# Tuning a minibinder along a strand of a Syntrophus esterase

The surface this binder covers on its target, an esterase from Syntrophus, centres on an exposed β-strand, with a helix on one side and the protein's N-terminal loop on the other. Every structure and every effect on binding described here comes from computation, not from measurement.

Target sequence: MPRVKIDLPDTFDFSTDIRLRFRDINAGRHLAHDAVLSLAEEARFLFLEHFGYAHLNIEGYGYVAADAAVVYKSQAYFGQVLRIEVAVRDFKRKSCDFVYRLSNRETGQEVARAKTGIVFFDYETQQAVIVPERFRSRFESRSLSAHKN

Starting sequence of the 70-residue minibinder: DNVVIEYNLPNGIKLTYKDGKITITQGDVVLESAADPKFVLEIVDKYFDDDAEDIKKAVKKILEEAKKKQ

Folding the sequences together gives this model.
């Protein structure tokens, strides 16, 4: 039976390290699924800041995370440092996906994968907009070049 | 809103409506979407195959129930 999968790109566009806090741990003493999405959101913010997009503003437009998927691979615990690698993939007319790989920085063990669907948005009109031109041009070519044979 | 709705489907699939979001879980997989048919129904088709129709029926029931409680 088919199951939800998150295919990773050959290369990632960005990486950051985040130490797990007590708040990231559920009652079973391991990483909670809502903590994975919070960590991914933090990594996405840092990614965008790194490329010059402060205050969640991309060429005058905002965005919303319309959907998310998480696949757990192994457990992670309080005090560990996760390496979170970020890539932008699957560009459509008004959207793209952010793909995340979370791994234990010390051991390299894969902890989780996440993928968030991002829809670009005009705050004034309250409508979805075409992916900002320079953002698409900047990141779409990077993702395509990672697949050359 | 403070409405919380939970549905359990076969094969360990659970749907939860809370805070304007629908969460769908099965084992080690978690799916989350804004509680808007335009987004939820598409994401279910993206990530599910055999169970997609049953999940979409449950989503529609959840959204209808949430609307009545507001």
């Amino acid at each position: 039976m088919p199951r939800v999968k998150i295919d990773l790109p050959d290369t990632f566009d960005f990486s950051t390290d985040i130490r797990l806090r007590f708040r990231d741990i559920n009652a079973g003493r391991h990483l909670a699924h809502d903590a994975v999405l919070s960590l991914a959101e933090e990594a996405r913010f840092l990614f965008l800041e790194h490329f010059g997009y402060a205050h969640l503003n991309i060429e005058g437009y905002g965005y919303v995370a319309a959907d998310a998927a998480v696949v757990y691979k192994s457990q992670a615990y309080f005090g560990q440092v996760l390496r979170i690698e970020v890539a932008v993939r699957d560009f459509k007319r008004k959207s793209c996906d952010f793909v995340y790989r979370l791994s234990n920085r010390e051991t390299g063990q894969e902890v989780a994968r996440a993928k968030t669907g991002i829809v670009f948005f005009d705050y004034e009109t309250q409508q979805a907009v075409i992916v900002p031109e320079r953002f698409r041009s900047r990141f779409e070519s990077r993702s395509l070049s990672a697949h050359k044979n | 809103d403070n409405v919380v709705i939970e549905y359990n489907l076969p094969n360990g699939i659970k749907l939860t409506y809370k805070d304007g979001k629908i969460t769908i879980t099965q084992g080690d997989v978690v799916l989350e979407s804004a509680a808007d048919p335009k987004f939820v129904l598409e994401i279910v088709d993206k990530y599910f195959d055999d169970d997609a129709e049953d999940i979409k029926k449950a989503v529609k029931k959840i959204l209808e129930e949430a609307k009545k409680k507001q």

The binder lays its fourth strand against the target's strand. Binder residues D28, V30, E32 and A34 form backbone hydrogen bonds with target residues Y72, V70, A68 and A66, respectively. The binder's first helix also reaches the target through F39, I43, K46 and Y47. Each step below alters the parent sequence, meaning the best design up to that point, and is judged against it.

## The first helix and its surroundings

Step 1. Modeling suggests that, upon F48->Y, the binder loses much of its affinity for the target. F48 sits in a binder loop and only grazes target V4, and the tyrosine variant has no reliable placement on the target. The added hydroxyl may be unwelcome in a nonpolar setting, but so light a contact does not explain so large a loss.

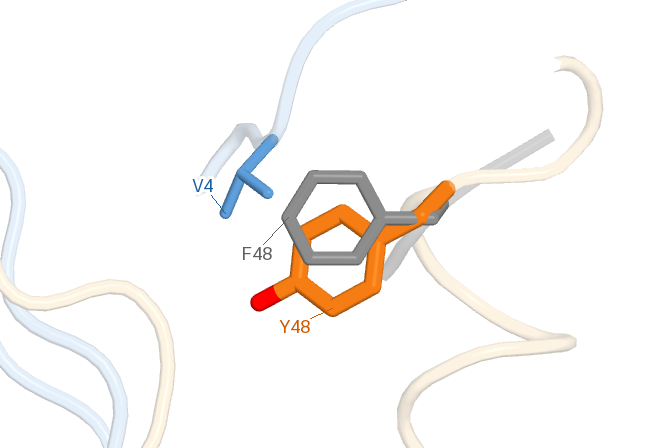
F48->Y near target V4, laid onto the parent's pose, with the old side chain gray, the new one orange and target residues blue. Here and below, any dashes link polar atoms that lie close in one sampled model; some don't hold up in repeat predictions, and the text doesn't count them.

Step 2. E32->Q + D50->S versus the parent sequence: a large predicted binding advantage to the parent. Binder E32 rests against target L37 while its backbone pairs with A68, and binder D50, in a loop, brushes target M1. The variant, short of two negative charges, cannot be docked with confidence, and neither substitution can be singled out.

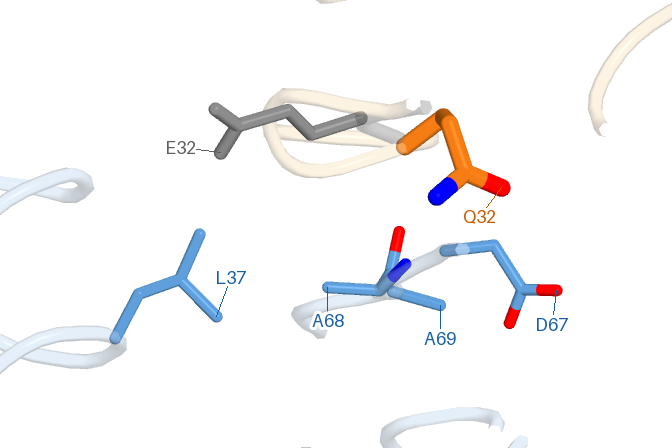
E32->Q laid onto the parent's pose, with target L37, D67, A68 and A69.

Step 3. The I43->K + D50->W variant is predicted to bind more weakly than the parent. Binder I43 lies against target D67, so a lysine might seem to offer a salt bridge, but no dependable complex emerges to show one. Losing a hydrophobic helix residue could be costly, as could the bulky tryptophan in the loop.

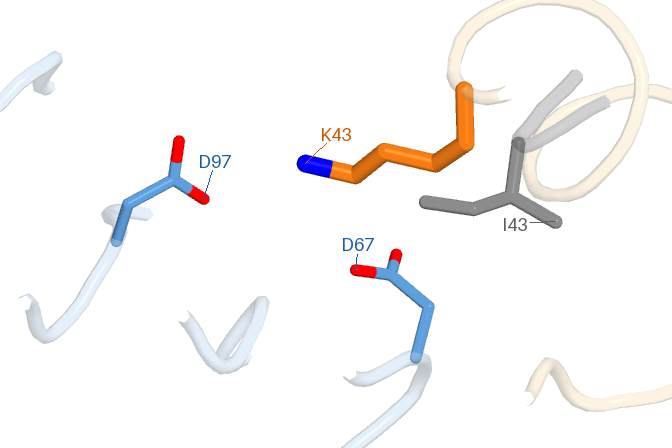
I43->K with target D67 and D97.

Step 4. Upon F39->V, modeled affinity for the target drops sharply. The ring of binder F39 reaches from the helix to target A66, and with valine the binding mode becomes uncertain. Valine is much shorter and less suited to a helix, so it probably fails to fill this space.

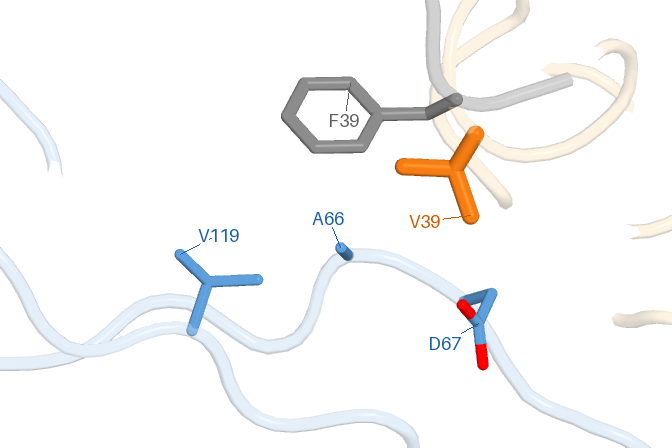
F39->V laid onto the parent's pose, with target A66, D67 and V119.

Step 5. T16->I against the parent: predicted binding strongly favors the parent. T16, on the binder's second strand, has no lasting contact with the target, yet the variant finds no convincing position. The contacts offer no explanation, and the starting sequence carries on unchanged.

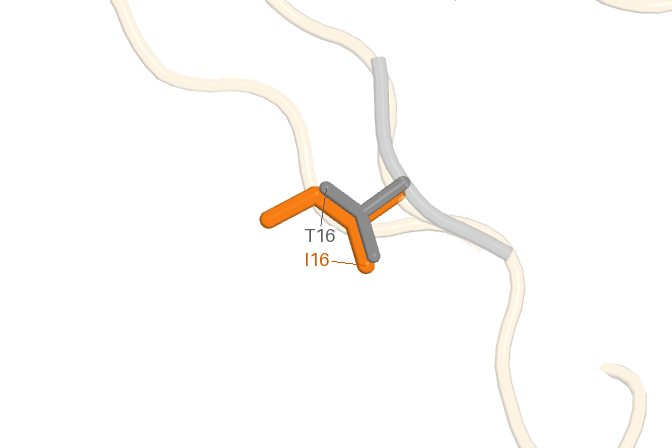
T16->I laid onto the parent's pose, with no target residue near enough to draw.

## The paired strand and the side chains around it

Step 6. The D28->N + V30->M variant is predicted to bind more tightly than the parent. Binder N28, in the loop leading into the strand, keeps the backbone bond to target Y72, adds another hydrogen bond to that residue's backbone and packs against it. Binder V30 lies against target H33 and Y72, whereas the longer, flexible M30 settles on L37 and V70, a good hydrophobic match, with its backbone pairing intact.

Elsewhere, binder L31 gains packing on target V4, and binder Y47 gains a backbone hydrogen bond to it. Either substitution may contribute, and both enter the parent sequence.

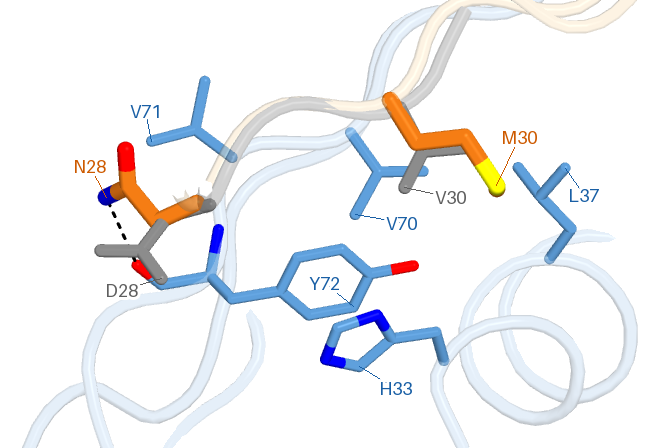
D28->N + V30->M with target H33, L37, V70, V71 and Y72.

Step 7. Modeling suggests that L31->F + I43->Y costs the binder a great deal of affinity. In the parent, L31 covers target V4 and A69, and I43 meets target D67. The variant yields no trustworthy complex. Two aromatic rings may be too bulky here, though one alone could be responsible.

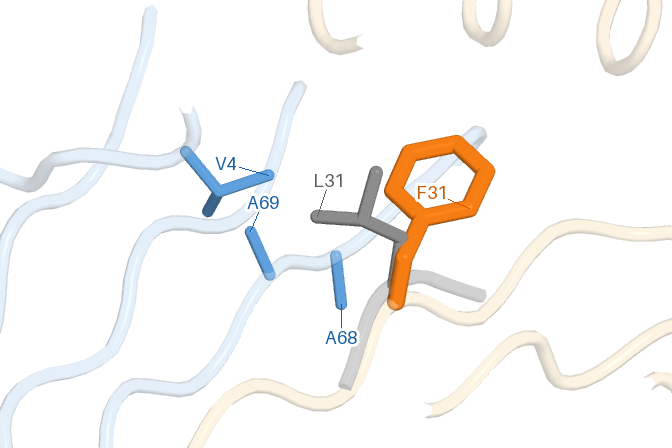
L31->F with target V4, A68 and A69.

Step 8. E32->R + A34->I versus the parent: the parent leads by a wide margin in predicted binding. These strand positions bond through their backbones to target A68 and A66, and the variant's placement is unresolved. Isoleucine could crowd the end of the pairing, but the charge reversal at binder position 32 comes with it, so the cause stays open.

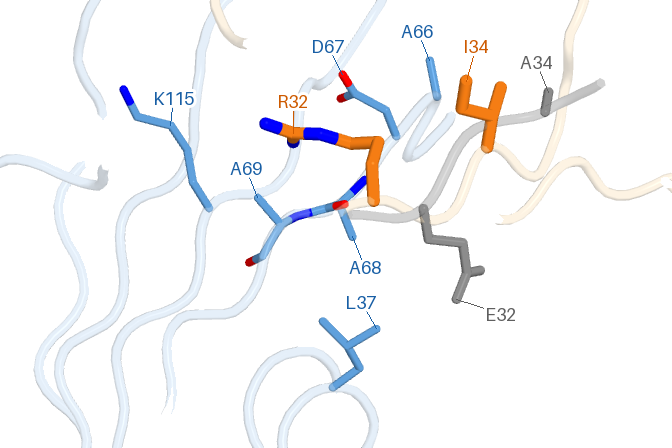
E32->R + A34->I with target L37, A66, D67, A68, A69 and K115.

Step 9. With N28->V + F39->L, the binder is expected to bind more weakly than its parent. V28 keeps the backbone bond and packing with target Y72 but lacks asparagine's extra hydrogen bond. L39 no longer holds on to target A66, which fits the idea that this position needs a large side chain. A salt bridge that the parent now has between binder D49 and target R3 also disappears.

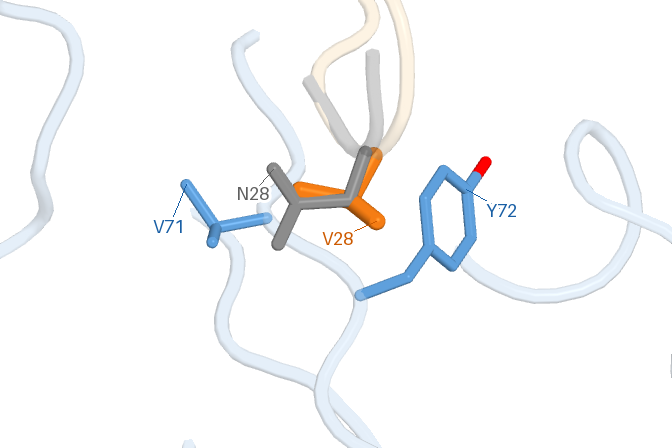
N28->V with target V71 and Y72.

Step 10. Upon M30->V + E32->L, the binder is predicted to lose affinity heavily. The pair removes the methionine that covers target L37 and V70, and puts a nonpolar side chain on the residue paired with target A68. No credible bound arrangement results, so nothing shows that leucine can take over the hydrophobic contact.

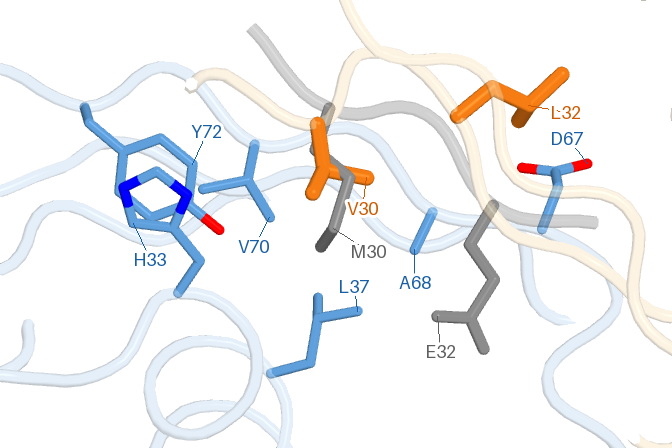
M30->V + E32->L laid onto the parent's pose, with target H33, L37, D67, A68, V70 and Y72.

## Polar groups at the edges of the interface

Step 11. E32->R + K46->Q versus the parent: a large advantage to the parent in computed binding. Binder E32 pairs with target A68, while binder K46 forms a salt bridge with target D97 despite the like charge of target K115 nearby. The variant has no well-defined position. Neutral glutamine cannot keep the bridge, although its effect is entangled with that of the arginine.

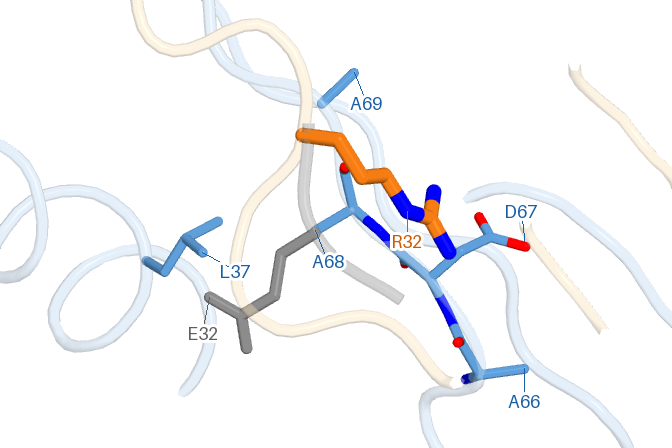
E32->R laid onto the parent's pose, with target L37, A66, D67, A68 and A69.

Step 12. The S33->L + Y47->F variant is predicted to bind far more weakly than the parent. Binder S33 only skims target A66 and D67, while Y47 packs on target V4 and A69 and bonds to the V4 backbone. The variant cannot be placed reliably. Phenylalanine keeps the ring and backbone, so the missing hydroxyl or the leucine's bulk are plausible causes.

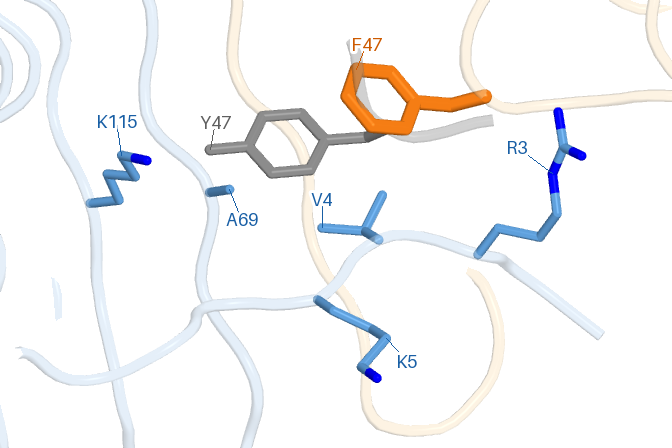
Y47->F with target R3, V4, K5, A69 and K115.

Step 13. Modeling indicates that, upon L31->D + D49->Q, much of the affinity is lost. Aspartate brings a charge to where binder L31 covers the nonpolar target residues V4 and A69, and glutamine removes the charge that binder D49 pairs with target R3. Either could account for the lack of a convincing complex.

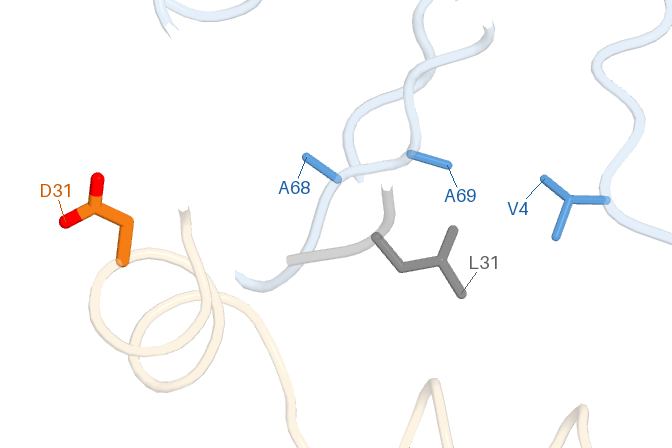
L31->D laid onto the parent's pose, with target V4, A68 and A69.

Step 14. Q26->I + K46->I against the parent: advantage to the parent in predicted binding. On the binder's third strand, Q26 packs on target P2, and I26 extends that contact to M1. However, I46 makes no stable contact in place of the bridge to target D97, and the bridge from binder D49 to target R3 goes too. The extra nonpolar contact apparently does not make up for these losses.

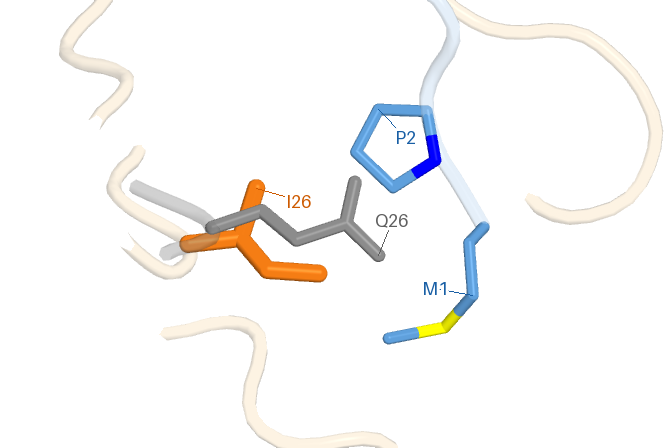
Q26->I with target M1 and P2.

## The middle of the strand and the binder's periphery

Step 15. The S33->A variant is predicted to bind more tightly than the parent. Like serine, binder A33 makes only glancing contact with target A66 and D67, but binder F39 now packs on D67 as well as A66. Removing the hydroxyl may let the surfaces settle together without burying a polar group.

The gain comes even though binder L31 loses its packing on target V4, Y47 its backbone bond to V4, and D49 its bridge to target R3, so these contacts appear dispensable. A33 joins the parent sequence.

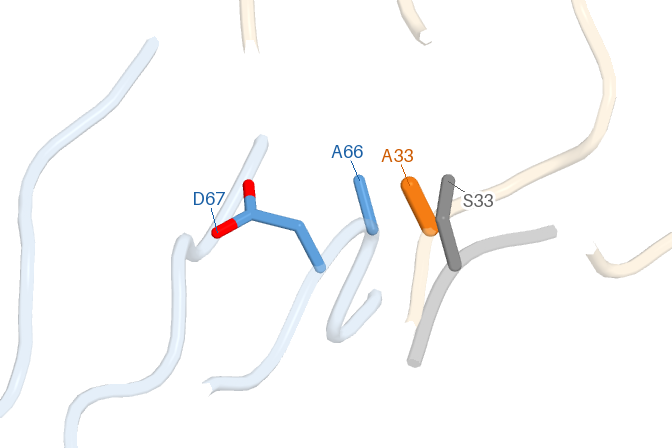
S33->A with target A66 and D67.

Step 16. Modeling suggests that, upon L31->I + E32->R, the binder gains affinity. Binder I31 keeps the packing on target A69, and its branched side chain suits a strand. R32 keeps the backbone bond to target A68 and adds a salt bridge to D34 on the target's helix, which glutamate could not make.

The bridge is an appealing explanation, but neither substitution is tried alone. Arginine also appears in steps 8 and 11, where its companion substitutions or the earlier background may have masked a benefit. Both I31 and R32 are carried forward.

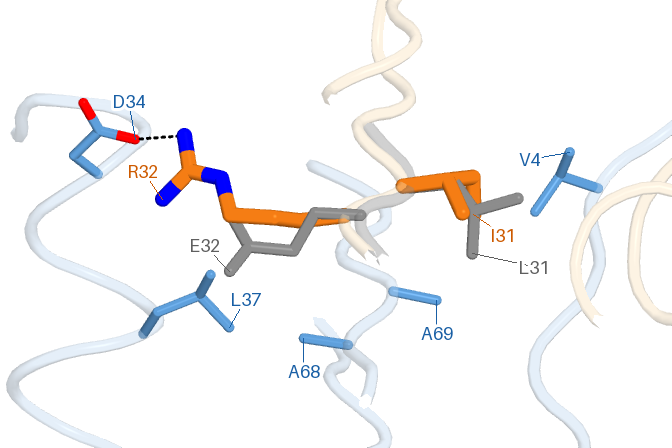
L31->I + E32->R with target V4, D34, L37, A68 and A69.

Step 17. M30->V versus the parent: the predicted binding advantage goes to the parent. Valine preserves the backbone bond to target V70, but packs on Y72 instead of L37. This lone reversion shows that methionine contributes in the current design, probably because it is long enough to reach the target's helix.

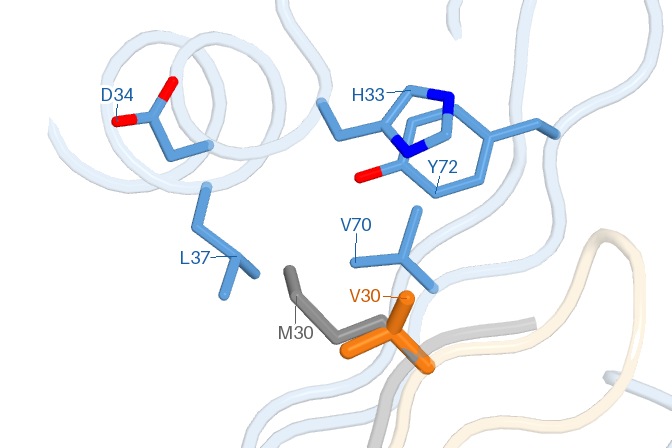
M30->V with target H33, D34, L37, V70 and Y72.

Step 18. The A34->I + K46->E variant is expected to bind much more weakly than the parent. Isoleucine again enlarges the binder residue paired with target A66, while glutamate replaces the partner of target D97 with a like charge. No firm binding mode is found, and crowding, repulsion or both may be at work.

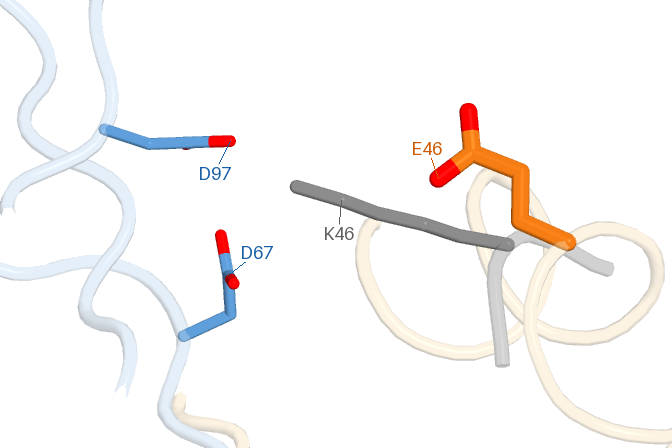
K46->E laid onto the parent's pose, with target D67 and D97.

Step 19. Upon V3->I + K67->R, the binder is predicted to retain about the same affinity. Binder V3, in a loop, and binder K67, in the second helix, have no persistent contact with the target, and neither do their chemically similar replacements. The parent sequence stays.

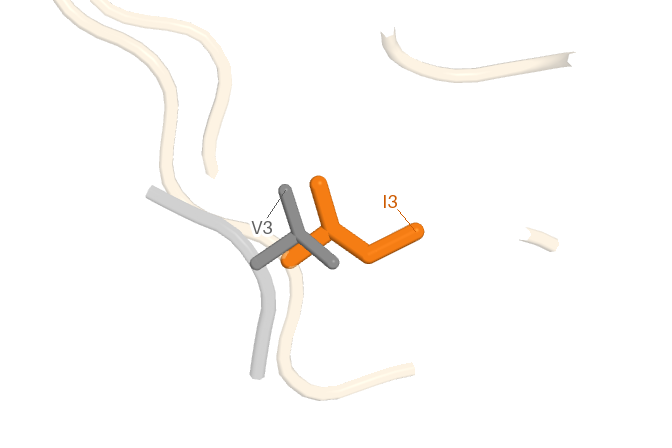
V3->I, with no target residue near enough to draw.

## What this surface asks of a binder

The best design is the one from step 16. It carries D28->N + V30->M + L31->I + E32->R + S33->A, has a confidently modeled interface, and is predicted to bind far better than the starting design.

Final sequence: DNVVIEYNLPNGIKLTYKDGKITITQGNVMIRAAADPKFVLEIVDKYFDDDAEDIKKAVKKILEEAKKKQ

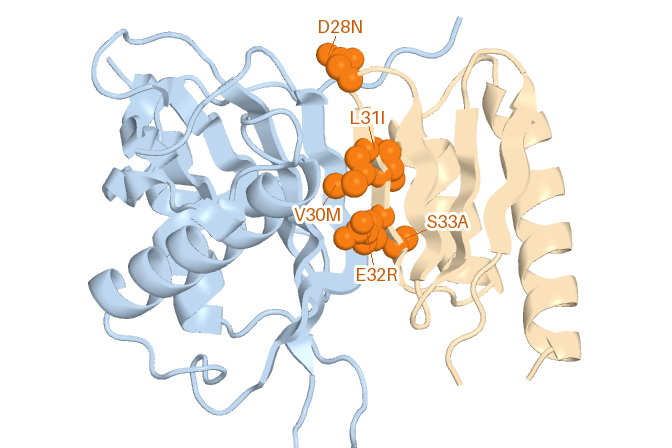
The final complex, with the target pale blue, the binder pale orange and the side chains that differ from the start as orange spheres.

The predictions favor a binder strand whose positions 28, 30, 32 and 34 pair with the target's backbone from Y72 to A66. Along it, they favor asparagine at 28 for an extra hydrogen bond to target Y72, a long hydrophobic side chain at 30 to reach target L37, an aliphatic one at 31 over target A69, arginine at 32 facing target D34, and alanine at 33 and 34. Only M30 and A33 have the support of single substitutions.

Off the strand, the predictions favor keeping binder F39 on target A66 and D67, I43 on D67, K46 beside D97, Y47 over V4 and A69, and F48 against V4. They argue against shrinking position 39 and, less directly because those substitutions come in pairs, against bulk at 33 or 34, a charge or a ring at 31 or 43, and loss of the positive charge at 46. Positions with little or no target contact also call for care, since T16->I and F48->Y each bring a large predicted loss.